# Reading an antibody interface on a YafQ family toxin

A lysine on a target helix stands out at this site: in the starting model, it meets light-chain aspartates through salt bridges and the light-chain backbone through a hydrogen bond. The target is a YafQ family toxin from a type II toxin-antitoxin system of Lactobacillaceae, and the binder is an antibody Fv. All structures and binding effects here are computed predictions rather than measurements.

Target sequence: MVYQYRPRKSFERSLTYLAQLDPTIVDETKAAILILLAGDSLPNDFQDHGLEGSYTGYREFHLRDTSKGQQPNEINDILIIYKIDDQDLIFIAVNIGSHNKLFHGHYRKNK

Starting Fv: VH: QVQLVQSGAEVKKPGASVKVSCKAFGYTFIDYYMHWVRQAPGQGLEWVGWILADSGKTNYAQKFQGRVTMTRDTSISTAYMELSRLRSDDTAVYYCARTGRYNFVLGIWGQGTMVTVSS VL: DIQMTQSPSSVSASVGDRVTIACRASESILFFLNWYQQRPGKAPQLLIYAADDLESGVPSRFSGSGSGTDFTLTINSLQPEDFATYYCQQSKTSPTTFGGGTKLEIK

Predicted starting complex, target first:
């Protein structure tokens, strides 16, 4: 089933900011979002999964992962937070950014 | 081959209603949105609304809210658009169009139905 | 509602020419911009979706570009069958809205 795109203002502002730093982020975002809007699963490398705690009910995937041996920064560590409304077939783009920016340093990946 | 075949031209007086049909062939009708788009003579394209063939859920442009009703009959793979309280500026070709993989991206179009409203 | 403005409203060109058609949105539509071709007396046909993705079966002489508010359809090396009216359409938000069209005529 196809989904309707519904961005939050936070997603639009964050993506606009990131596009000024590296416009190829827009192309990567487009490719991933189009897959989800078509109702398909993302490839495994995106690590699409549900969030817990205060973000229960939301999902995230990795648009960019920091390369081994590098420190995370705002353009080499990029996540997209989203939510699905299956009743109305809506894809809600919630936010985009680094782990630190989105979670203020509270979120920890399994190492 | 995927195809949409619409009902024939209609001539109506102001105040009347018209119901246009759009029969789908060559695909699973309930899997897709059906959109309706109109075009006044010599003018551009104007979106009227959509219906989701499976649920019957609809979404109408504000301009048509209260005058348009979109329905479907899944047993004959047919969508309908009824426009009431017609006026002369409703004179247009009315198209049905099916989405592809993305809503509002209109990949398959019917041949169009001319609706003429004249006094 | 998001207004879509096309320019020019008409253009005259010869077979073999390169033509560009512009489309501007009244607010950002990111990449949710589609292009349609309509030949006289026929229904529109989808050419390009998501700003720059060609629909299946569309010749490679058609291309789209842009993001945000400013978009361009380019036709390289016009063919006789390309003389038609072209419409842009935003598909980001309901109601979906179309540009006013650009009529491409033979010179």
């Amino acid at each position: 089933m196809v989904y309707q795109y519904r961005p939050r203002k936070s997603f639009e502002r964050s993506l606009t900011y990131l596009a000024q730093l590296d416009p190829t982020i827009v192309d990567e975002t487009k490719a991933a979002i189009l897959i989800l809007l078509a109702g398909d699963s993302l490839p495994n490398d995106f690590q699409d999964h549900g969030l817990e705690g205060s973000y229960t009910g939301y999902r995230e995937f990795h648009l960019r992962d920091t390369s081994k041996g590098q420190q995370p920064n705002e353009i080499n560590d990029i996540l997209i937070i989203y939510k699905i409304d299956d009743q109305d077939l809506i894809f809600i783009a919630v936010n985009i950014g680094s782990h630190n920016k989105l979670f203020h340093g509270h979120y920890r990946k399994n190492k | 081959q995927v195809q949409l075949v619409q009902s024939g031209a209609e001539v109506k007086k102001p105040g009347a209603s018209v119901k246009v049909s759009c029969k789908a062939f060559g695909y699973t009708f309930i899997d897709y949105y059906m959109h309706w788009v109109r075009q006044a003579p010599g003018q551009g394209l104007e979106w009227v609304g959509w219906i989701l063939a499976d649920s019957g859920k609809t979404n109408y442009a504000q301009k048509f809210q209260g005058r348009v009703t979109m329905t479907r009959d899944t047993s004959i793979s047919t969508a309908y658009m009824e426009l009431s309280r017609l006026r002369s500026d409703d004179t247009a070709v009315y198209y049905c169009a099916r989405t592809g993989r993305y809503n509002f991206v209109l990949g398959i179009w019917g041949q169009g139905t001319m609706v003429t409203v004249s006094s | 509602d998001i207004q879509m403005t096309q320019s020019p409203s008409s253009v005259s060109a010869s077979v073999g020419d390169r033509v560009t058609i512009a489309c501007r949105a009244s607010e950002s539509i990111l990449f949710f911009l589609n292009w349609y071709q309509q030949r006289p007396g026929k229904a529109p046909q989808l050419l390009i979706y998501a700003a720059d993705d060609l629909e299946s079966g569309v010749p490679s002489r058609f291309s789209g570009s842009g993001s945000g508010t400013d978009f361009t359809l380019t036709i390289n090396s016009l063919q006789p069958e390309d003389f038609a009216t072209y419409y842009c359409q935003q598909s980001k938000t309901s109601p979906t809205t179309f540009g006013g069209g650009t009529k491409l005529e033979i010179k």

The prefixes H: and L: mark the binder's heavy and light chains, and target residues have no prefix. Numbering is sequential along each chain. Each round modifies the current lead, the best design so far, and is compared with it.

## Heavy-chain charges and the CDR3 loops

Round 1 tries H:K57Y in CDR-H2, where the lysine forms a salt bridge with D88. The variant is predicted to bind far worse and has no reliable placement on the target. Tyrosine carries no positive charge, so the missing ion pair is a likely cause.

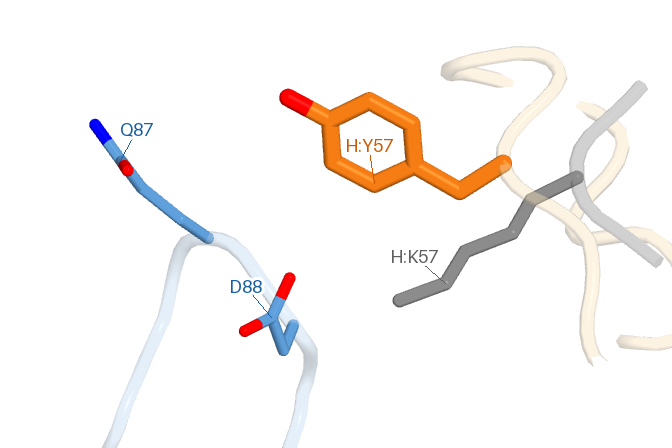
H:K57Y near Q87 and D88, with the old side chain gray, the new one orange and target residues blue. The close-ups each come from a single predicted structure, whose polar contacts are dashed; a bond that most other predictions lack is treated as absent in the text.

Round 2 makes H:R101L in CDR-H3, replacing an arginine that rests against A38 and pairs with D40. Predicted binding is greatly reduced, and the complex becomes uncertain. Leucine may lack the reach and polar tip that suit this spot.

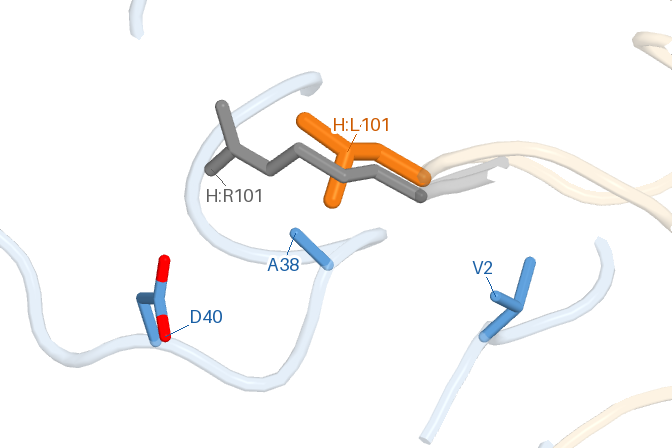
H:R101L with target V2, A38 and D40.

Round 3 combines H:N103R + L:K92R. The CDR-H3 asparagine grazes V2, while the CDR-L3 lysine lies against Y5 and forms a salt bridge with E12. The pair is predicted to bind much worse. No dependable structure emerges, and neither replacement can be blamed individually.

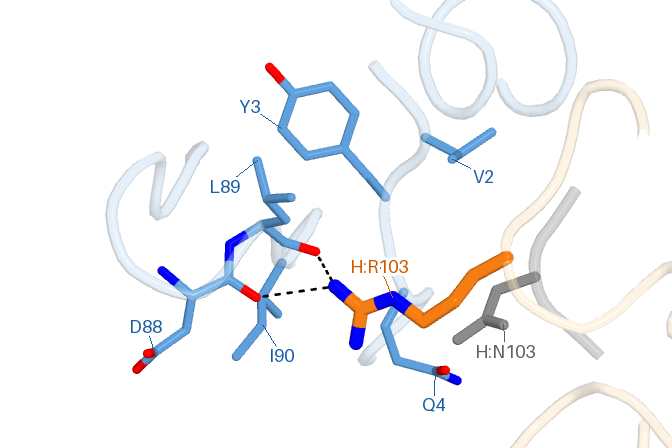
H:N103R among target V2, Y3, Q4, D88, L89 and I90.

Round 4 tests L:S94I at a CDR-L3 serine that brushes Q4. Predicted binding is essentially unchanged, and the replacement is not kept. Isoleucine also only brushes Q4, while H:R101 loses its packing against A38. The added hydrophobic surface probably finds little to cover.

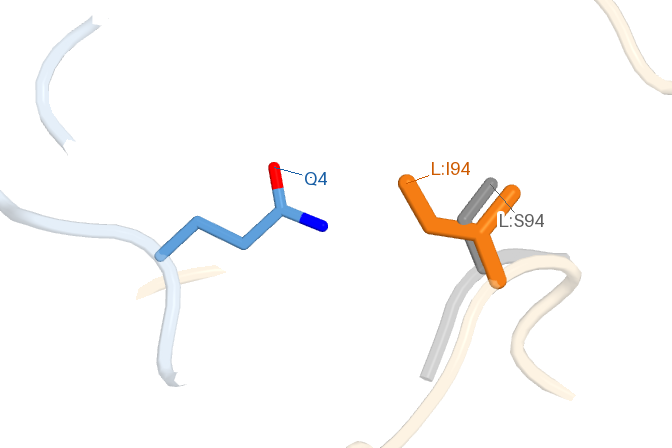
L:S94I beside target Q4.

## The loops facing the target's helices

Round 5 introduces L:L30T in CDR-L1, where leucine sits against L15. Predicted binding falls sharply, leaving the new contacts uncertain. Threonine is shorter and more polar, so it plausibly covers this hydrophobic helix residue poorly.

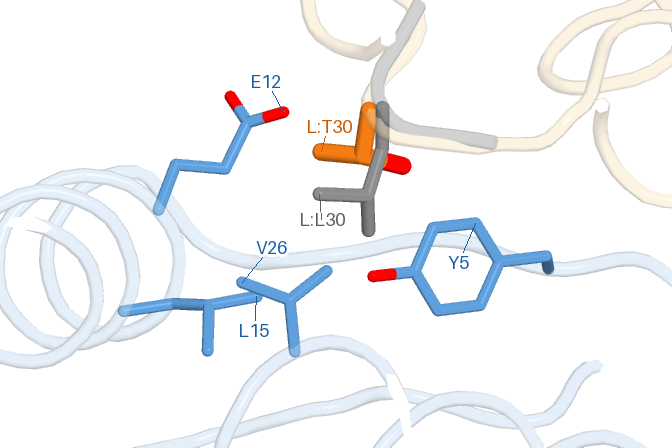
L:L30T with target Y5, E12, L15 and V26.

Round 6 makes H:Y102D + H:N103H in CDR-H3. The tyrosine covers L34 and A38, and the asparagine lightly touches V2. This variant is predicted to bind far worse and cannot be placed with confidence. A carboxylate facing nonpolar side chains could be costly, although the histidine may also contribute.

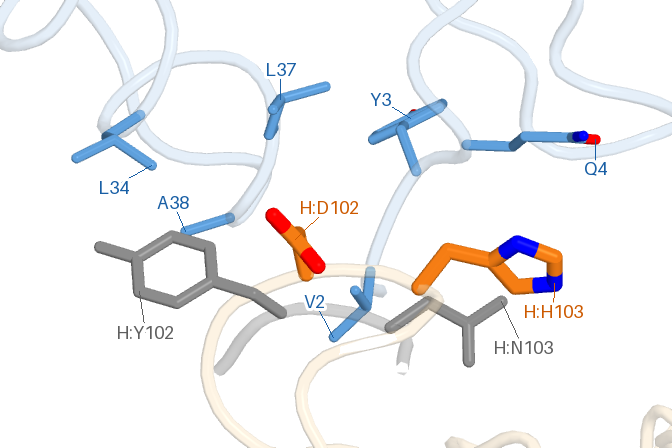
H:Y102D + H:N103H with target V2, Y3, Q4, L34, L37 and A38.

Round 7 tries L:D53W in CDR-L2. This aspartate, like L:D52, pairs with K30, the helix lysine introduced above. Predicted binding is strongly reduced, with no trustworthy geometry. Tryptophan removes a negative charge and adds bulk, either of which could disturb the arrangement around K30.

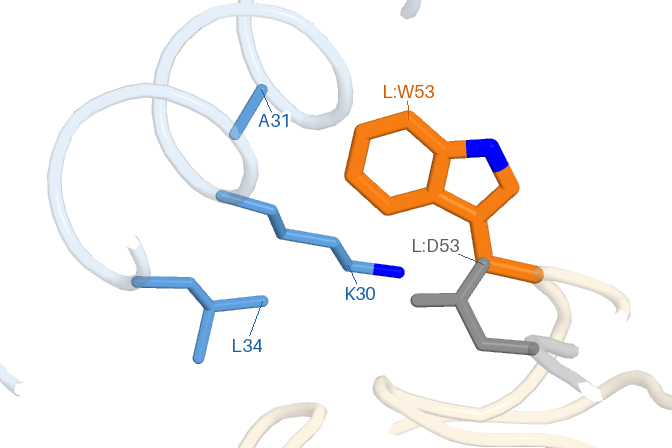
L:D53W near target K30, A31 and L34.

Round 8 makes L:K92Y, replacing the lysine that contacts Y5 and E12. The design is predicted to bind much worse, and its position on the target is unresolved. A ring might still lie against Y5, but it cannot balance the charge of E12.

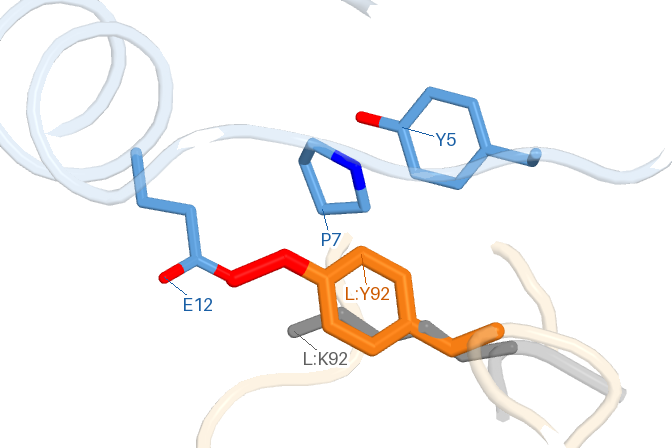
L:K92Y with target Y5, P7 and E12.

Round 9 tests L:K92W at the same lysine between Y5 and E12. Predicted binding is again greatly reduced, without a credible complex. Both aromatic replacements suggest a need for a slender, positive side chain. Arginine keeps the charge, but its partner replacement in round 3 obscures whether it could serve.

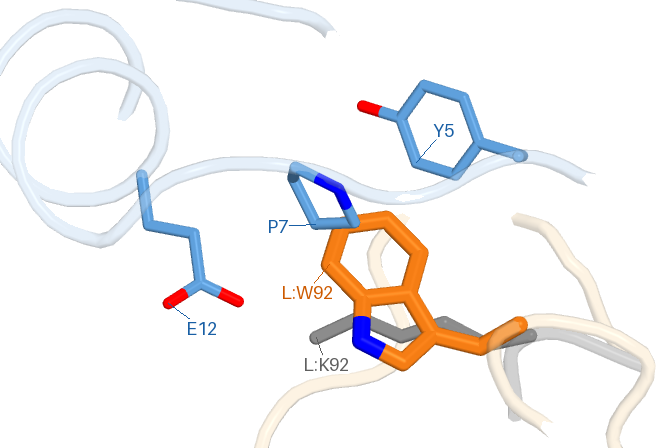
L:K92W with target Y5, P7 and E12.

Round 10 introduces L:F32E in CDR-L1, where the ring nestles against Y5 and L37. The variant is predicted to bind far worse, so the starting design remains the current lead. Its contacts cannot be assigned, but glutamate probably sacrifices aromatic packing and is costly to remove from water.

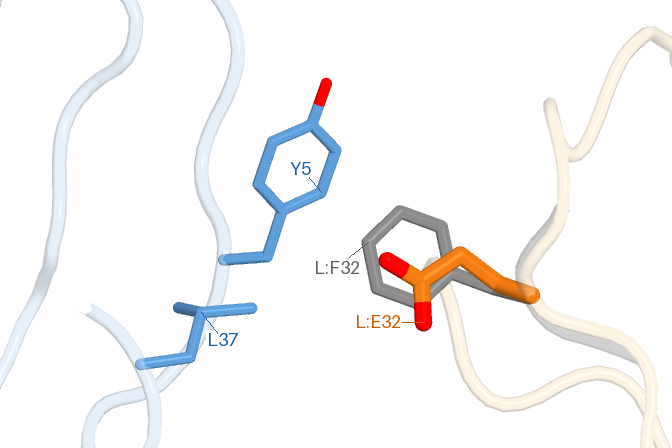
L:F32E, overlaid on the earlier design's pose, with target Y5 and L37.

## Around the target's N-terminal segment

Round 11 makes H:Y33W in CDR-H1, where tyrosine leans on V2. Predicted binding is greatly improved, and this variant becomes the current lead. Tryptophan hydrogen-bonds to the V2 backbone and packs against the strand residues Q4 and L89.

Other contacts shift too. H:N103 gains a backbone-to-backbone hydrogen bond with Y3, plus a hydrogen bond and packing with Q4, while H:R101 gives up its A38 packing and D40 salt bridge. The indole, a broad ring system with an NH donor, seems to seat the heavy chain more snugly on this segment.

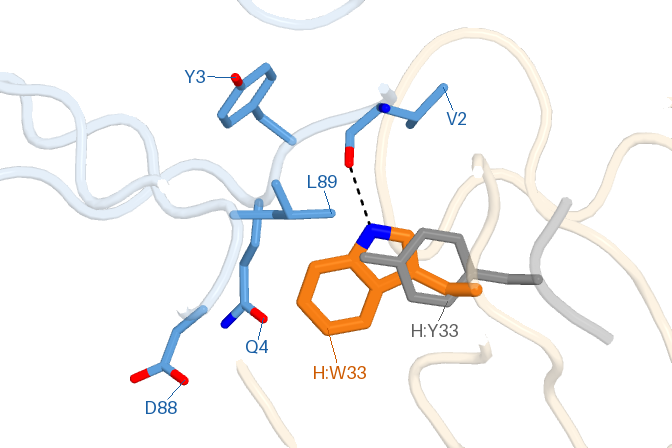
H:Y33W among target V2, Y3, Q4, D88 and L89.

Round 12 adds H:I30F + H:D54A, in CDR-H1 and CDR-H2, at residues that only skim M1. The pair is predicted to bind much worse and is dropped. No reliable complex results, and such faint original contacts do not explain the loss.

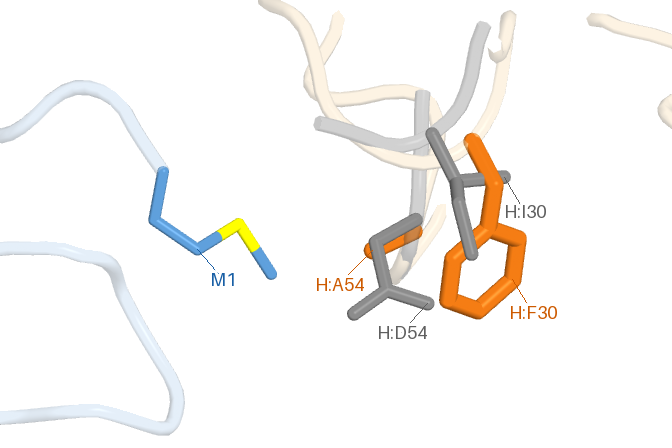
H:I30F + H:D54A beside target M1.

Round 13 tests H:R101N. In the current lead, this arginine makes only glancing contact with V2, L37 and A38. Predicted binding is sharply reduced, and the docking becomes uncertain. The D40 salt bridge is already absent, so an effect on loop shape is one possibility.

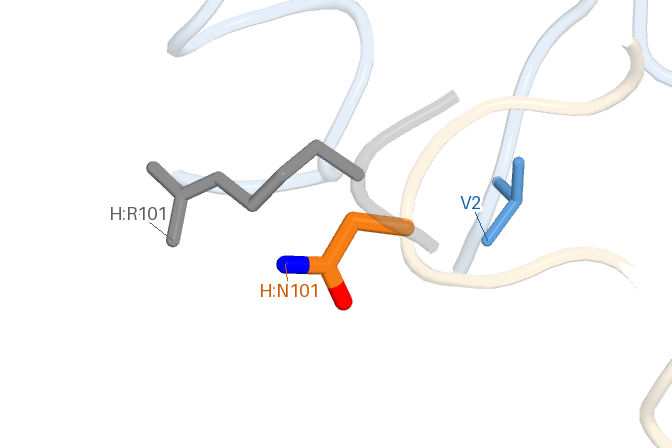
H:R101N near target V2.

Round 14 combines H:R101N + L:S91G. The arginine grazes V2, L37 and A38, and the CDR-L3 serine has no consistent target contact. This design is predicted to bind better and becomes the current lead, carrying both replacements forward.

The asparagine grazes the same residues, the glycine makes no steady contact, and L:F31 gains packing against L34 relative to the previous lead. Comparison with round 13 shows that L:S91G makes the difference when H:N101 is present, though it is never tested alone. Glycine may provide room or flexibility for neighboring loops to settle.

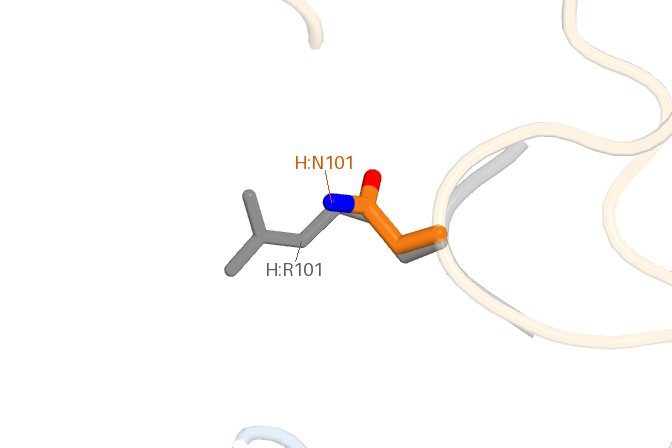
H:R101N, with no target residue near enough to be drawn.

Round 15 tries H:F104W in CDR-H3, where phenylalanine rests on Q4. Predicted binding is greatly reduced, and the current lead stands. Tryptophan contacts L34 and L37 instead. Meanwhile, H:Y32 loses its packing on V2, and the hydrogen bonds from H:W33 to V2 and H:N103 to Y3 disappear. The larger ring apparently gains helix contact at the expense of the N-terminal fit.

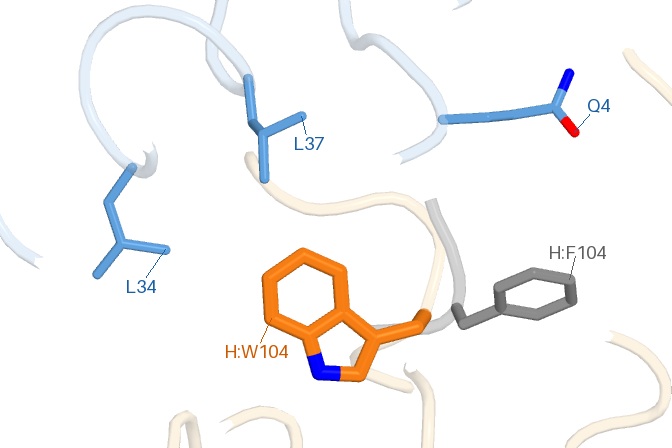
H:F104W with target Q4, L34 and L37.

## The whole interface

The best design carries H:Y33W + H:R101N + L:S91G. It is predicted to bind far better than the starting Fv, and its interface is modelled with confidence.

Final Fv: VH: QVQLVQSGAEVKKPGASVKVSCKAFGYTFIDYWMHWVRQAPGQGLEWVGWILADSGKTNYAQKFQGRVTMTRDTSISTAYMELSRLRSDDTAVYYCARTGNYNFVLGIWGQGTMVTVSS VL: DIQMTQSPSSVSASVGDRVTIACRASESILFFLNWYQQRPGKAPQLLIYAADDLESGVPSRFSGSGSGTDFTLTINSLQPEDFATYYCQQGKTSPTTFGGGTKLEIK

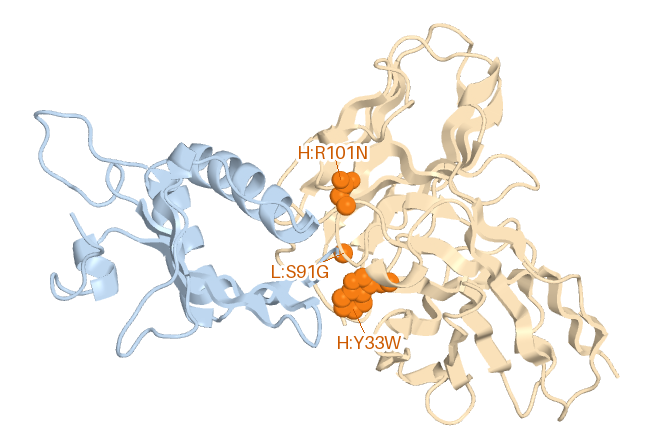
The final complex, with the target pale blue, the binder pale orange and side chains that differ from the start as orange spheres.

At the N-terminal segment and strands, the predictions favor H:W33, which combines broad packing with a hydrogen bond to the target backbone. It works alongside the polar H:N103 on Y3 and Q4, and the ring of H:F104 on Q4. Over the helices, they favor hydrophobic or aromatic side chains: L:L30 on L15, with L:F31, L:F32 and H:Y102 around L34 and L37. They also favor complementary charges: H:K57 for D88, L:K92 for E12, and L:D52 and L:D53 for K30.

The predictions argue against trading these salt bridges for aromatic rings, putting polar or acidic groups on the hydrophobic patches, and enlarging H:F104. Lightly contacting positions also need care, since H:N101 is favored here only together with L:G91.